The target is the bacterial transcription elongation protein SprT: MSEITYKSKLYTVIREAYKHDQRVEDYLKFRVYYEKKSVRSFGATYTPENKTIRMLLNGTNYEDLLLSVLIHEATHHVQYVMEGKTDHSPNFRNIQKKLLFTAMNLKYINPFKLKAYYKYLSSYSEASKVIQMIEEYVKGKEQDCFFTGYIIPYDKNEIAKLKEAGYKYCKHGVRGLSNIWYKFSNIKEKPLYTSDACVILQD

The starting binder is a nanobody: DVQLVESGGGVVQPGGSLRLSCVASGYSIRAFDMGWYRQAPGKEREKVAHIDGFGNTDYADSAKGRFTISRDESKNTVYLQMNSLRPEDTAAYYCRAEEFFDIKSYWGQGTLVTVSS

A model of the two together, with the target as the first chain:
Amino acid sequence: MSEITYKSKLYTVIREAYKHDQRVEDYLKFRVYYEKKSVRSFGATYTPENKTIRMLLNGTNYEDLLLSVLIHEATHHVQYVMEGKTDHSPNFRNIQKKLLFTAMNLKYINPFKLKAYYKYLSSYSEASKVIQMIEEYVKGKEQDCFFTGYIIPYDKNEIAKLKEAGYKYCKHGVRGLSNIWYKFSNIKEKPLYTSDACVILQD
Amino acid sequence: DVQLVESGGGVVQPGGSLRLSCVASGYSIRAFDMGWYRQAPGKEREKVAHIDGFGNTDYADSAKGRFTISRDESKNTVYLQMNSLRPEDTAAYYCRAEEFFDIKSYWGQGTLVTVSS
């Protein structure tokens, strides 16, 4: 993912999250300065005096993690516009959650992939707070939509059963899964199959 | 608060080996980009080796092939194995932890390595 794409996604997240807020244009008034590193480390920081996010970027494929780090720094900017502070107060966490949920709604961040990254890093206090936000997001979606997925061998009769029950086929991309029959529902469904040839995935 | 304590420095002959240790307290070393830096008398502090939270490593050119950074998560410790030591490796060696967020760094007090006959 290019530097331009990260900046564009970050601005889109903020604009969408605060589209009805009178100060949204002020929330967008910051710069992103990129610094290349030969080391695989990455990170970002916000400097309120010049309203600049400095981004340390390498060639890593940790894109969801990096965007979540940029959201952390953009949260400092939004907080600074709102109240003139750059701390990790409850208001900071409320702003961070709003931006993170917006990024997940826009499909810029996969919540399961991001949770896996932060679980790997889980002893750090920032990681635990982000994991908690992801769990809250997923639980909220469970009230609106539960995921059930089936990976089955080709069988005309079993596929017909899934189609009748409202399942859709996805070759790529649903929750990072491939070759899956899936459904989102407003209740957690009892699985349709007990076949040994069927792999059933639920949240 | 994060604390880093280095050990394993000492006096060694050219061609010898040392293993430096950095014990972290306060939280897991997986939460950081961990590194070893060194500073010789009258010189700037320079990077020697890094290991990120996912286990990927990188080395300064002067260290490649001779030094190995590693970690033991069960002991919350980062190591620098230094082989084929040369007089120019003489320096104070510092452990560094760097956060992903807000790019805050934590440094140990250092451990002295002297390579001389």
């Amino acid at each position: 993912m290019s530097e331009i794409t990260y900046k564009s996604k970050l601005y889109t997240v903020i604009r969408e999250a605060y589209k009805h807020d009178q100060r949204v244009e002020d929330y967008l008034k910051f710069r992103v300065y990129y610094e290349k590193k030969s080391v695989r480390s990455f990170g970002a920081t916000y400097t309120p005096e010049n309203k600049t996010i400095r981004m340390l970027l390498n060639g890593t494929n940790y894109e969801d993690l990096l965007l979540s780090v940029l959201i952390h720094e953009a949260t400092h900017h939004v907080q600074y516009v709102m109240e003139g502070k750059t701390d990790h107060s409850p208001n900071f966490r409320n702003i961070q959650k709003k931006l993170l949920f917006t990024a997940m709604n826009l499909k810029y961040i996969n919540p399961f992939k991001l949770k896996a990254y932060y679980k790997y890093l889980s002893s750090y206090s920032e990681a635990s707070k982000v994991i908690q936000m992801i769990e809250e997001y997923v639980k909220g979606k469970e009230q609106d939509c539960f995921f059930t997925g089936y990976i089955i061998p080709y069988d005309k009769n079993e596929i017909a059963k899934l189609k009748e029950a409202g399942y859709k086929y996805c070759k790529h991309g649903v929750r990072g899964l491939s070759n899956i029959w899936y459904k989102f529902s407003n209740i957690k469904e009892k699985p349709l199959y007990t076949s040994d040839a069927c792999v059933i995935l639920q949240d | 608060d994060v604390q880093l304590v280095e050990s394993g420095g000492g006096v060694v002959q050219p061609g010898g080996s040392l293993r430096l240790s950095c014990v972290a307290s306060g939280y897991s070393i997986r939460a950081f980009d961990m590194g070893w830096y060194r500073q010789a008398p009258g010189k700037e502090r320079e990077k020697v080796a890094h290991i990120d939270g996912f286990g990927n490593t990188d080395y300064a050119d002067s260290a490649k092939g001779r030094f190995t950074i590693s970690r033991d998560e069960s002991k919350n410790t980062v190591y620098l194995q230094m082989n084929s030591l040369r007089p120019e490796d003489t320096a104070a060696y510092y452990c560094r932890a760097e956060e992903f967020f807000d790019i805050k760094s934590y440094w140990g007090q250092g451990t002295l390595v002297t390579v001389s006959s």

The site of interest takes in a loop and strand running from target S38 to T45, nearby strand residues R54 and L56, a helix bearing L65, V69, H72, E73 and H76, and a tyrosine-rich stretch from Y117 to E126. Residues are numbered sequentially along each chain, without an antibody numbering scheme. Every structure and binding effect described here is computed, not measured. The starting nanobody, which the modelling cannot place reliably on the target, serves as the current lead until a variant beats it.

Round 1. Is the binder variant R30→F/I103→K predicted to be better, worse or tied with the current lead?

Result: Worse. A charge leaves CDR1 in favour of an aromatic ring, while a hydrophobic position in CDR3 gains a charge. Neither design has a dependable pose, so contacts cannot explain the drop. Both changes are discarded.

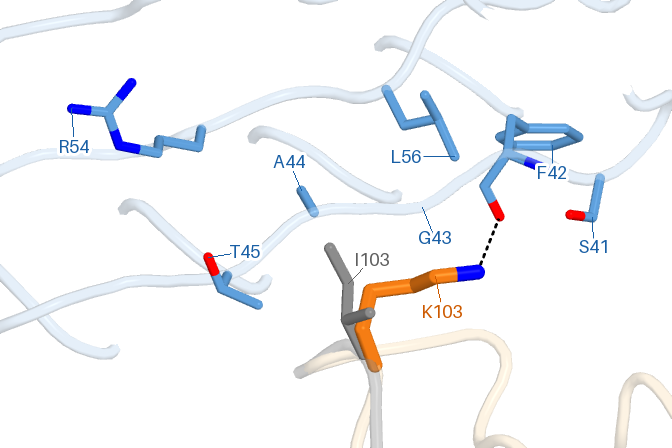
Binder I103→K near target F42 to T45, R54 and L56, with the old side chain in gray, the new one in orange and target residues in blue. Only one of the repeated predictions is pictured each time, with dashes for its possible hydrogen bonds; the description keeps to bonds found in a majority of the models.

Round 2. Would the binder be expected to bind better or worse after S28→A?

Result: Neither, it should be similar. Alanine removes a hydroxyl from CDR1, but the binder remains without a settled position, so this says little about what that hydroxyl could offer. The current lead keeps S28.

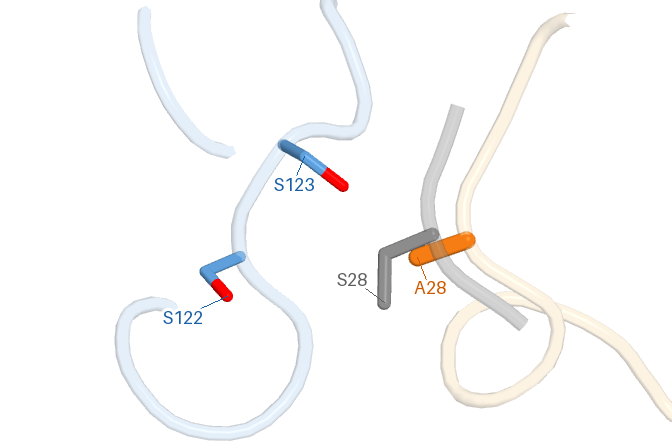
Binder S28→A beside target S122 and S123.

Round 3. Is predicted binding gained or reduced with R30→H?

Result: Neither; it is about unchanged. A shorter, mostly neutral ring replaces the long, positive arginine in CDR1, and the binding mode stays uncertain. R30 is retained.

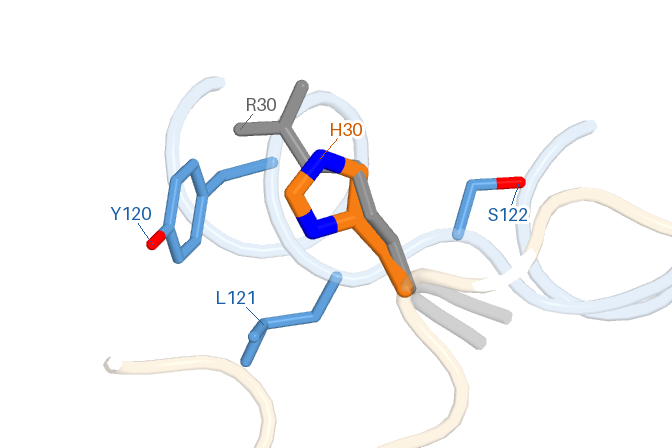
Binder R30→H beside target Y120, L121 and S122.

Round 4. Would you expect E99→F/F100→Y to loosen the binder's hold on the target?

Result: Yes, it is predicted to loosen. CDR3 trades an acid for an aromatic ring and gains a hydroxyl on the next residue. With no trustworthy pose before or after, the cause is unclear. Neither change is kept.

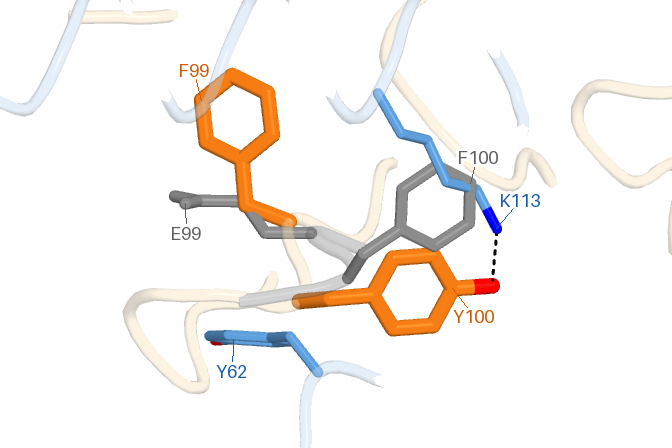
Binder E99→F/F100→Y near target Y62 and K113, with the old binder laid onto the new pose.

Round 5. Could you say whether R30→F/N56→L is favourable for binding?

Result: No, it is predicted to be unfavourable. Making CDR1 and CDR2 more hydrophobic at these positions still yields no convincing placement. Phenylalanine at binder position 30 has now appeared in two losing pairs, but never alone, so it cannot be singled out. The starting design remains the current lead.

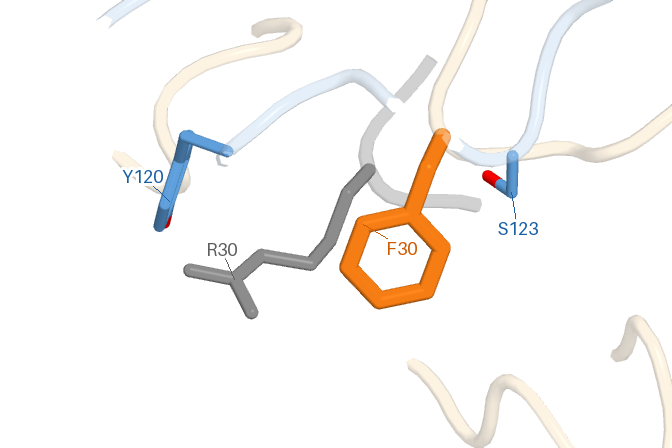
Binder R30→F beside target Y120 and S123.

Round 6. What is the net effect on binding when the current lead is given F100→I/F101→H?

Result: A predicted net gain, and the binder now adopts a credible pose. In CDR3, I100 rests against target F42, L65 and V69, and its backbone hydrogen-bonds to that of target A44. Binder H101 lies against target V69, H72, Y118 and E126 and forms hydrogen bonds with Y118 and Y124.

A branched aliphatic side chain plausibly suits the first, hydrophobic patch, while histidine offers both a ring and polar nitrogens to the second, more mixed one. The credit belongs to the pair, and both changes enter the current lead.

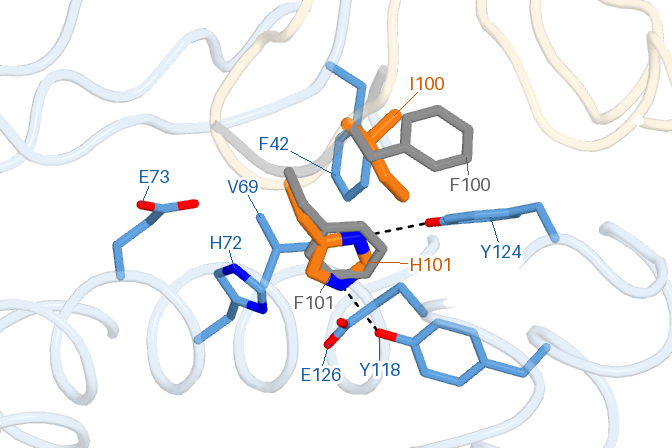
Binder F100→I/F101→H among target F42, V69, H72, E73, Y118, Y124 and E126.

Round 7. Better, worse or tie: how is E99→D/I103→V predicted to compare?

Result: Far worse. In the current lead, binder E99 only grazes target Y124, whereas I103 sits against target G43, A44, T45 and L56 and makes a backbone hydrogen bond with A44. Each change shortens a CDR3 side chain by one carbon, and the pose becomes unreliable. Valine may be too small to cover that strand surface, though the aspartate could also be responsible. Both are dropped.

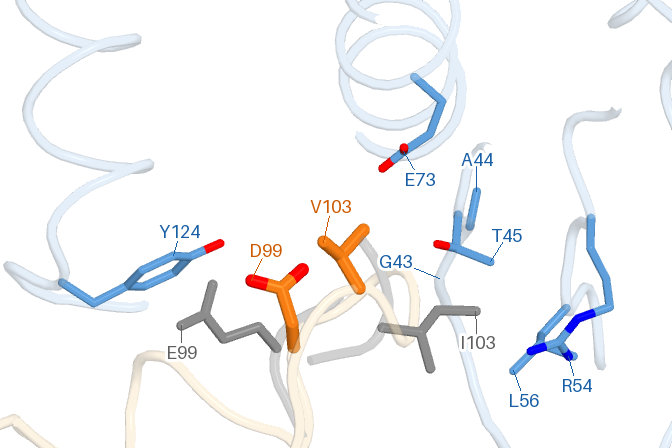
Binder E99→D/I103→V laid onto the earlier design's pose, near target G43 to T45, L56, E73 and Y124.

Round 8. Should the binder bind better or worse after I103→K alone?

Result: Much worse, according to the prediction. The isoleucine's contacts with target G43 to T45 and L56 give way to no dependable pose at all. Lysine has ample length, so the likely problem is its charge, which is costly to bury against a largely nonpolar patch. The current lead keeps I103.

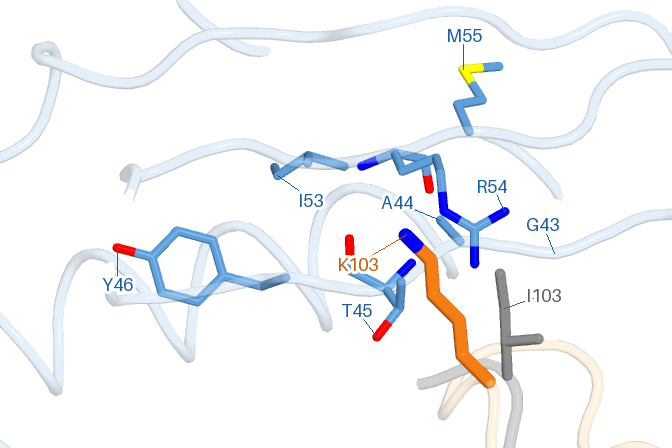
Binder I103→K laid onto the earlier design's pose, near target G43 to Y46 and I53 to M55.

Round 9. Does R30→V gain or reduce predicted binding?

Result: It reduces it greatly. Binder R30 lies along target Y120 and hydrogen-bonds to its backbone. Valine has neither the reach nor a side-chain donor, and the variant can no longer be placed with confidence. Arginine probably anchors CDR1 here; the tie with histidine in round 3 came before there was a stable pose to lose. R30 stays.

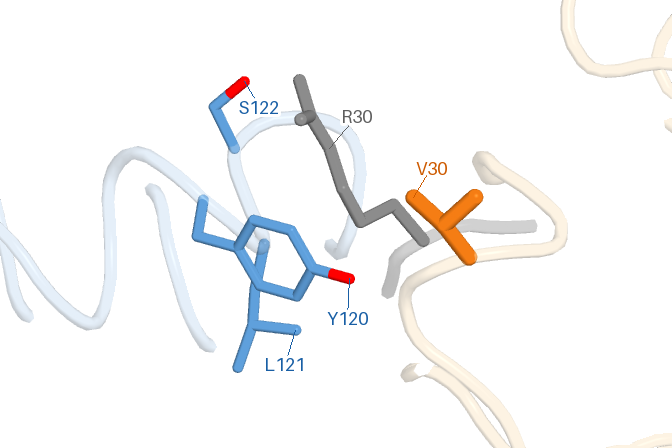
Binder R30→V beside target Y120, L121 and S122.

Round 10. Would you expect H101→F/I103→M to loosen the hold?

Result: No, the predicted hold is about the same. Binder F101 meets target V69, H72, Y118, Y124 and E126, but cannot make histidine's hydrogen bonds to the two tyrosines. M103 reproduces isoleucine's contacts, including the backbone bond to target A44. Elsewhere, binder F54 loses touch with target L121, and binder I100 with target V69. The pair is not adopted.

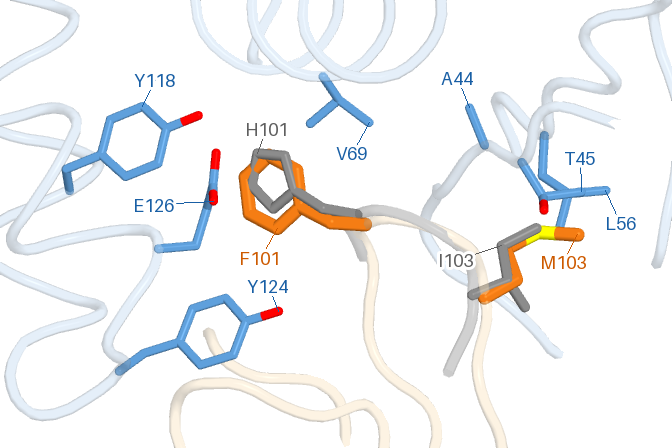
Binder H101→F/I103→M among target A44, T45, L56, V69, Y118, Y124 and E126.

Round 11. Is I103→M on its own a favourable change?

Result: Yes, it is predicted to be favourable. Methionine touches the same target residues, G43, A44, T45 and L56, and the backbone bond from this position to A44 is no longer seen, so the contacts do not account for the gain. A longer, flexible, uncharged side chain may simply fit the surface more closely.

The comparison with round 10 also suggests that phenylalanine at binder position 101 cancels this benefit, perhaps through the missing hydrogen bonds. M103 joins the current lead.

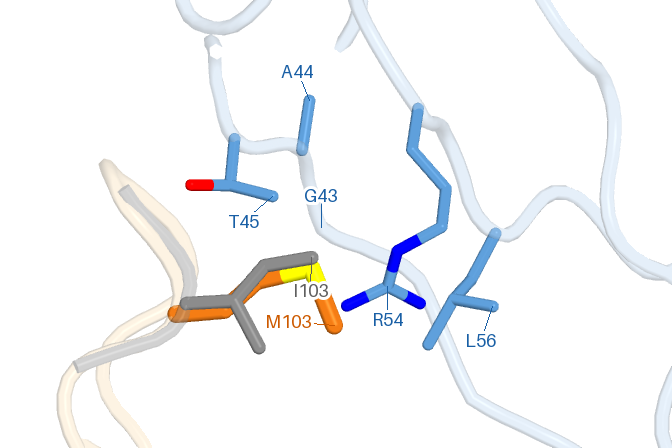
Binder I103→M against target G43, A44, T45, R54 and L56.

Round 12. What net effect does G53→A/Y59→F have on binding?

Result: A predicted net loss. In CDR2, A53 brushes target Y120 and L121 much as glycine does, while F59 gives up tyrosine's faint contact with target V39. The more telling losses are next door: binder F54 comes away from target Y117, and binder N56 loses its hydrogen bond to target Y62. The added methyl or the missing hydroxyl may shift the loop. Neither change is carried forward.

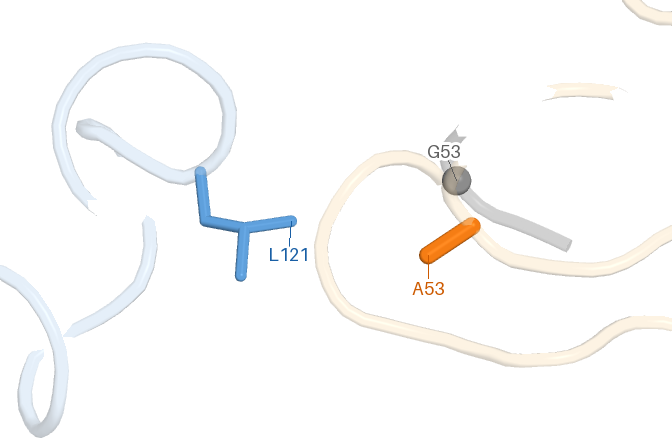
Binder G53→A beside target L121.

Round 13. Does the prediction rate A31→G/E98→R as better, worse or a tie?

Result: Better. Binder E98, in CDR3, has only marginal contact with target S41, whereas R98 hydrogen-bonds to S41 and to the backbone of target F42. Arginine is long and rich in donors, so it can engage backbone carbonyls as glutamate cannot. In CDR1, A31's packing against target Y124 becomes a light touch of G31 on L121 and Y124. The new bonds are a plausible source of the gain, but neither change is tested alone. Both pass into the current lead.

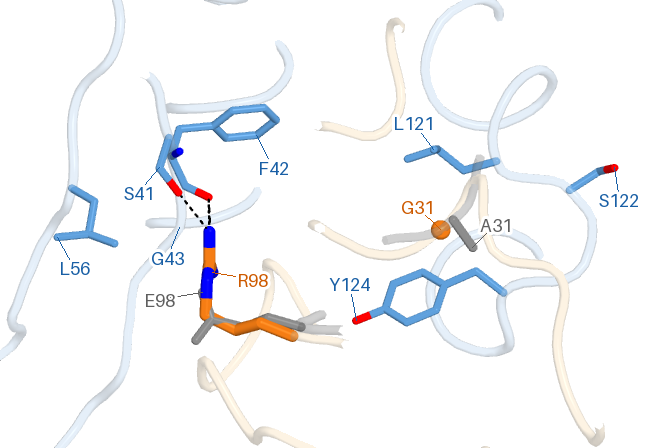
Binder A31→G/E98→R with target S41, F42, G43, L56, L121 and Y124.

Round 14. Would binding be expected to get better or worse after F54→G/I100→Q?

Result: Far worse, by the prediction. Binder F54, in CDR2, nestles among target F42, Y62, L65, Y117 and Y120, and binder I100 covers target F42 and V69. Glycine removes the ring entirely, glutamine brings a polar amide to a nonpolar surface, and no reliable pose survives. Stripping hydrophobic cover from around target F42 is the likely cause, though each change's share is unknown. Both are rejected.

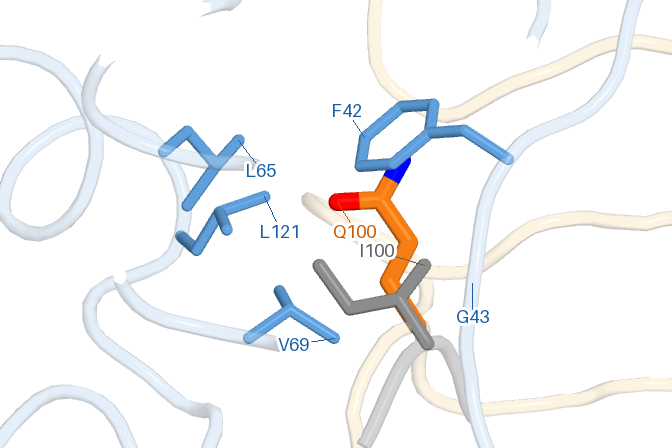
Binder I100→Q laid onto the earlier design's pose, near target F42, G43, L65, V69 and L121.

Round 15. Is binding gained or reduced with D33→S/F54→Y?

Result: Reduced, in the prediction. In CDR1, D33's hydrogen bond to target S41 dwindles to a glancing contact from serine. Binder Y54 touches target N58 and Y62, leaving the rest of the pocket that phenylalanine occupies, perhaps because its hydroxyl is hard to bury there. Binder R30 and H50 also lose their hydrogen bonds to the backbones of target Y120 and R40, respectively. Blame cannot be divided between the changes, and neither is kept.

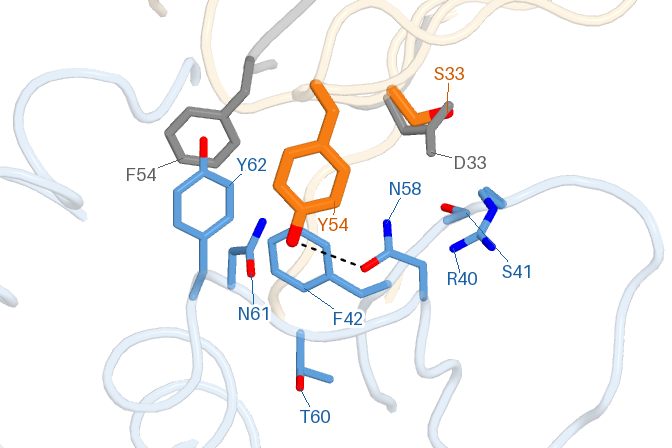
Binder D33→S/F54→Y near target R40, S41, F42, N58 and Y62.

The best design overall is the one from round 13, carrying A31→G/E98→R/F100→I/F101→H/I103→M. It is predicted to bind far better than the start, with moderate confidence in its modelled interface.

Its sequence is: DVQLVESGGGVVQPGGSLRLSCVASGYSIRGFDMGWYRQAPGKEREKVAHIDGFGNTDYADSAKGRFTISRDESKNTVYLQMNSLRPEDTAAYYCRAREIHDMKSYWGQGTLVTVSS

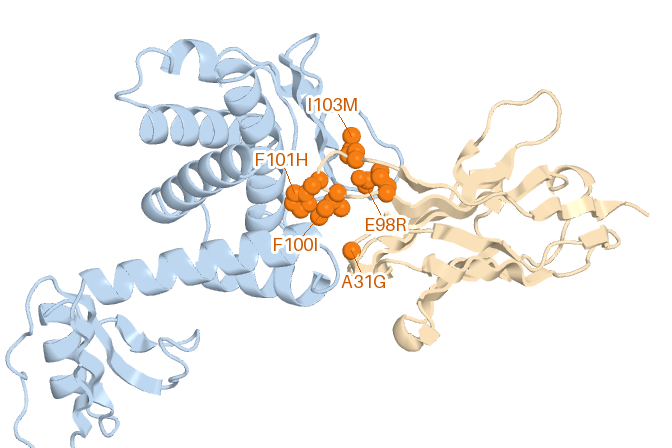
The whole final complex, with the target in pale blue, the binder in pale orange and side chains that differ from the start as orange spheres.

What does this target want from a binder? The predictions favour hydrophobic side chains at three binder positions: phenylalanine at 54 for the aromatic pocket beside target F42, isoleucine at 100 over target F42 and V69, and methionine at 103 over target G43 to T45 and L56. At binder position 101 they favour histidine, a ring that can also hydrogen-bond to target Y118.

Polar contacts surround this core. Binder R30 reaches the backbone of target Y120, D33 and R98 bond to target S41, and R98 also reaches the backbone of target F42. Binder I100 and D102 pair backbone to backbone with target A44. D102 also bonds to target H72, H76 and H88 despite the like charge of nearby target E73, although no round varies it.

The predictions argue most clearly against lysine at binder position 103 and valine at 30. On the weaker evidence of paired changes, they also discourage shortening the side chains at 99 and 103, removing the hydrophobic bulk at 54 and 100, combining S33 with Y54, and combining A53 with F59.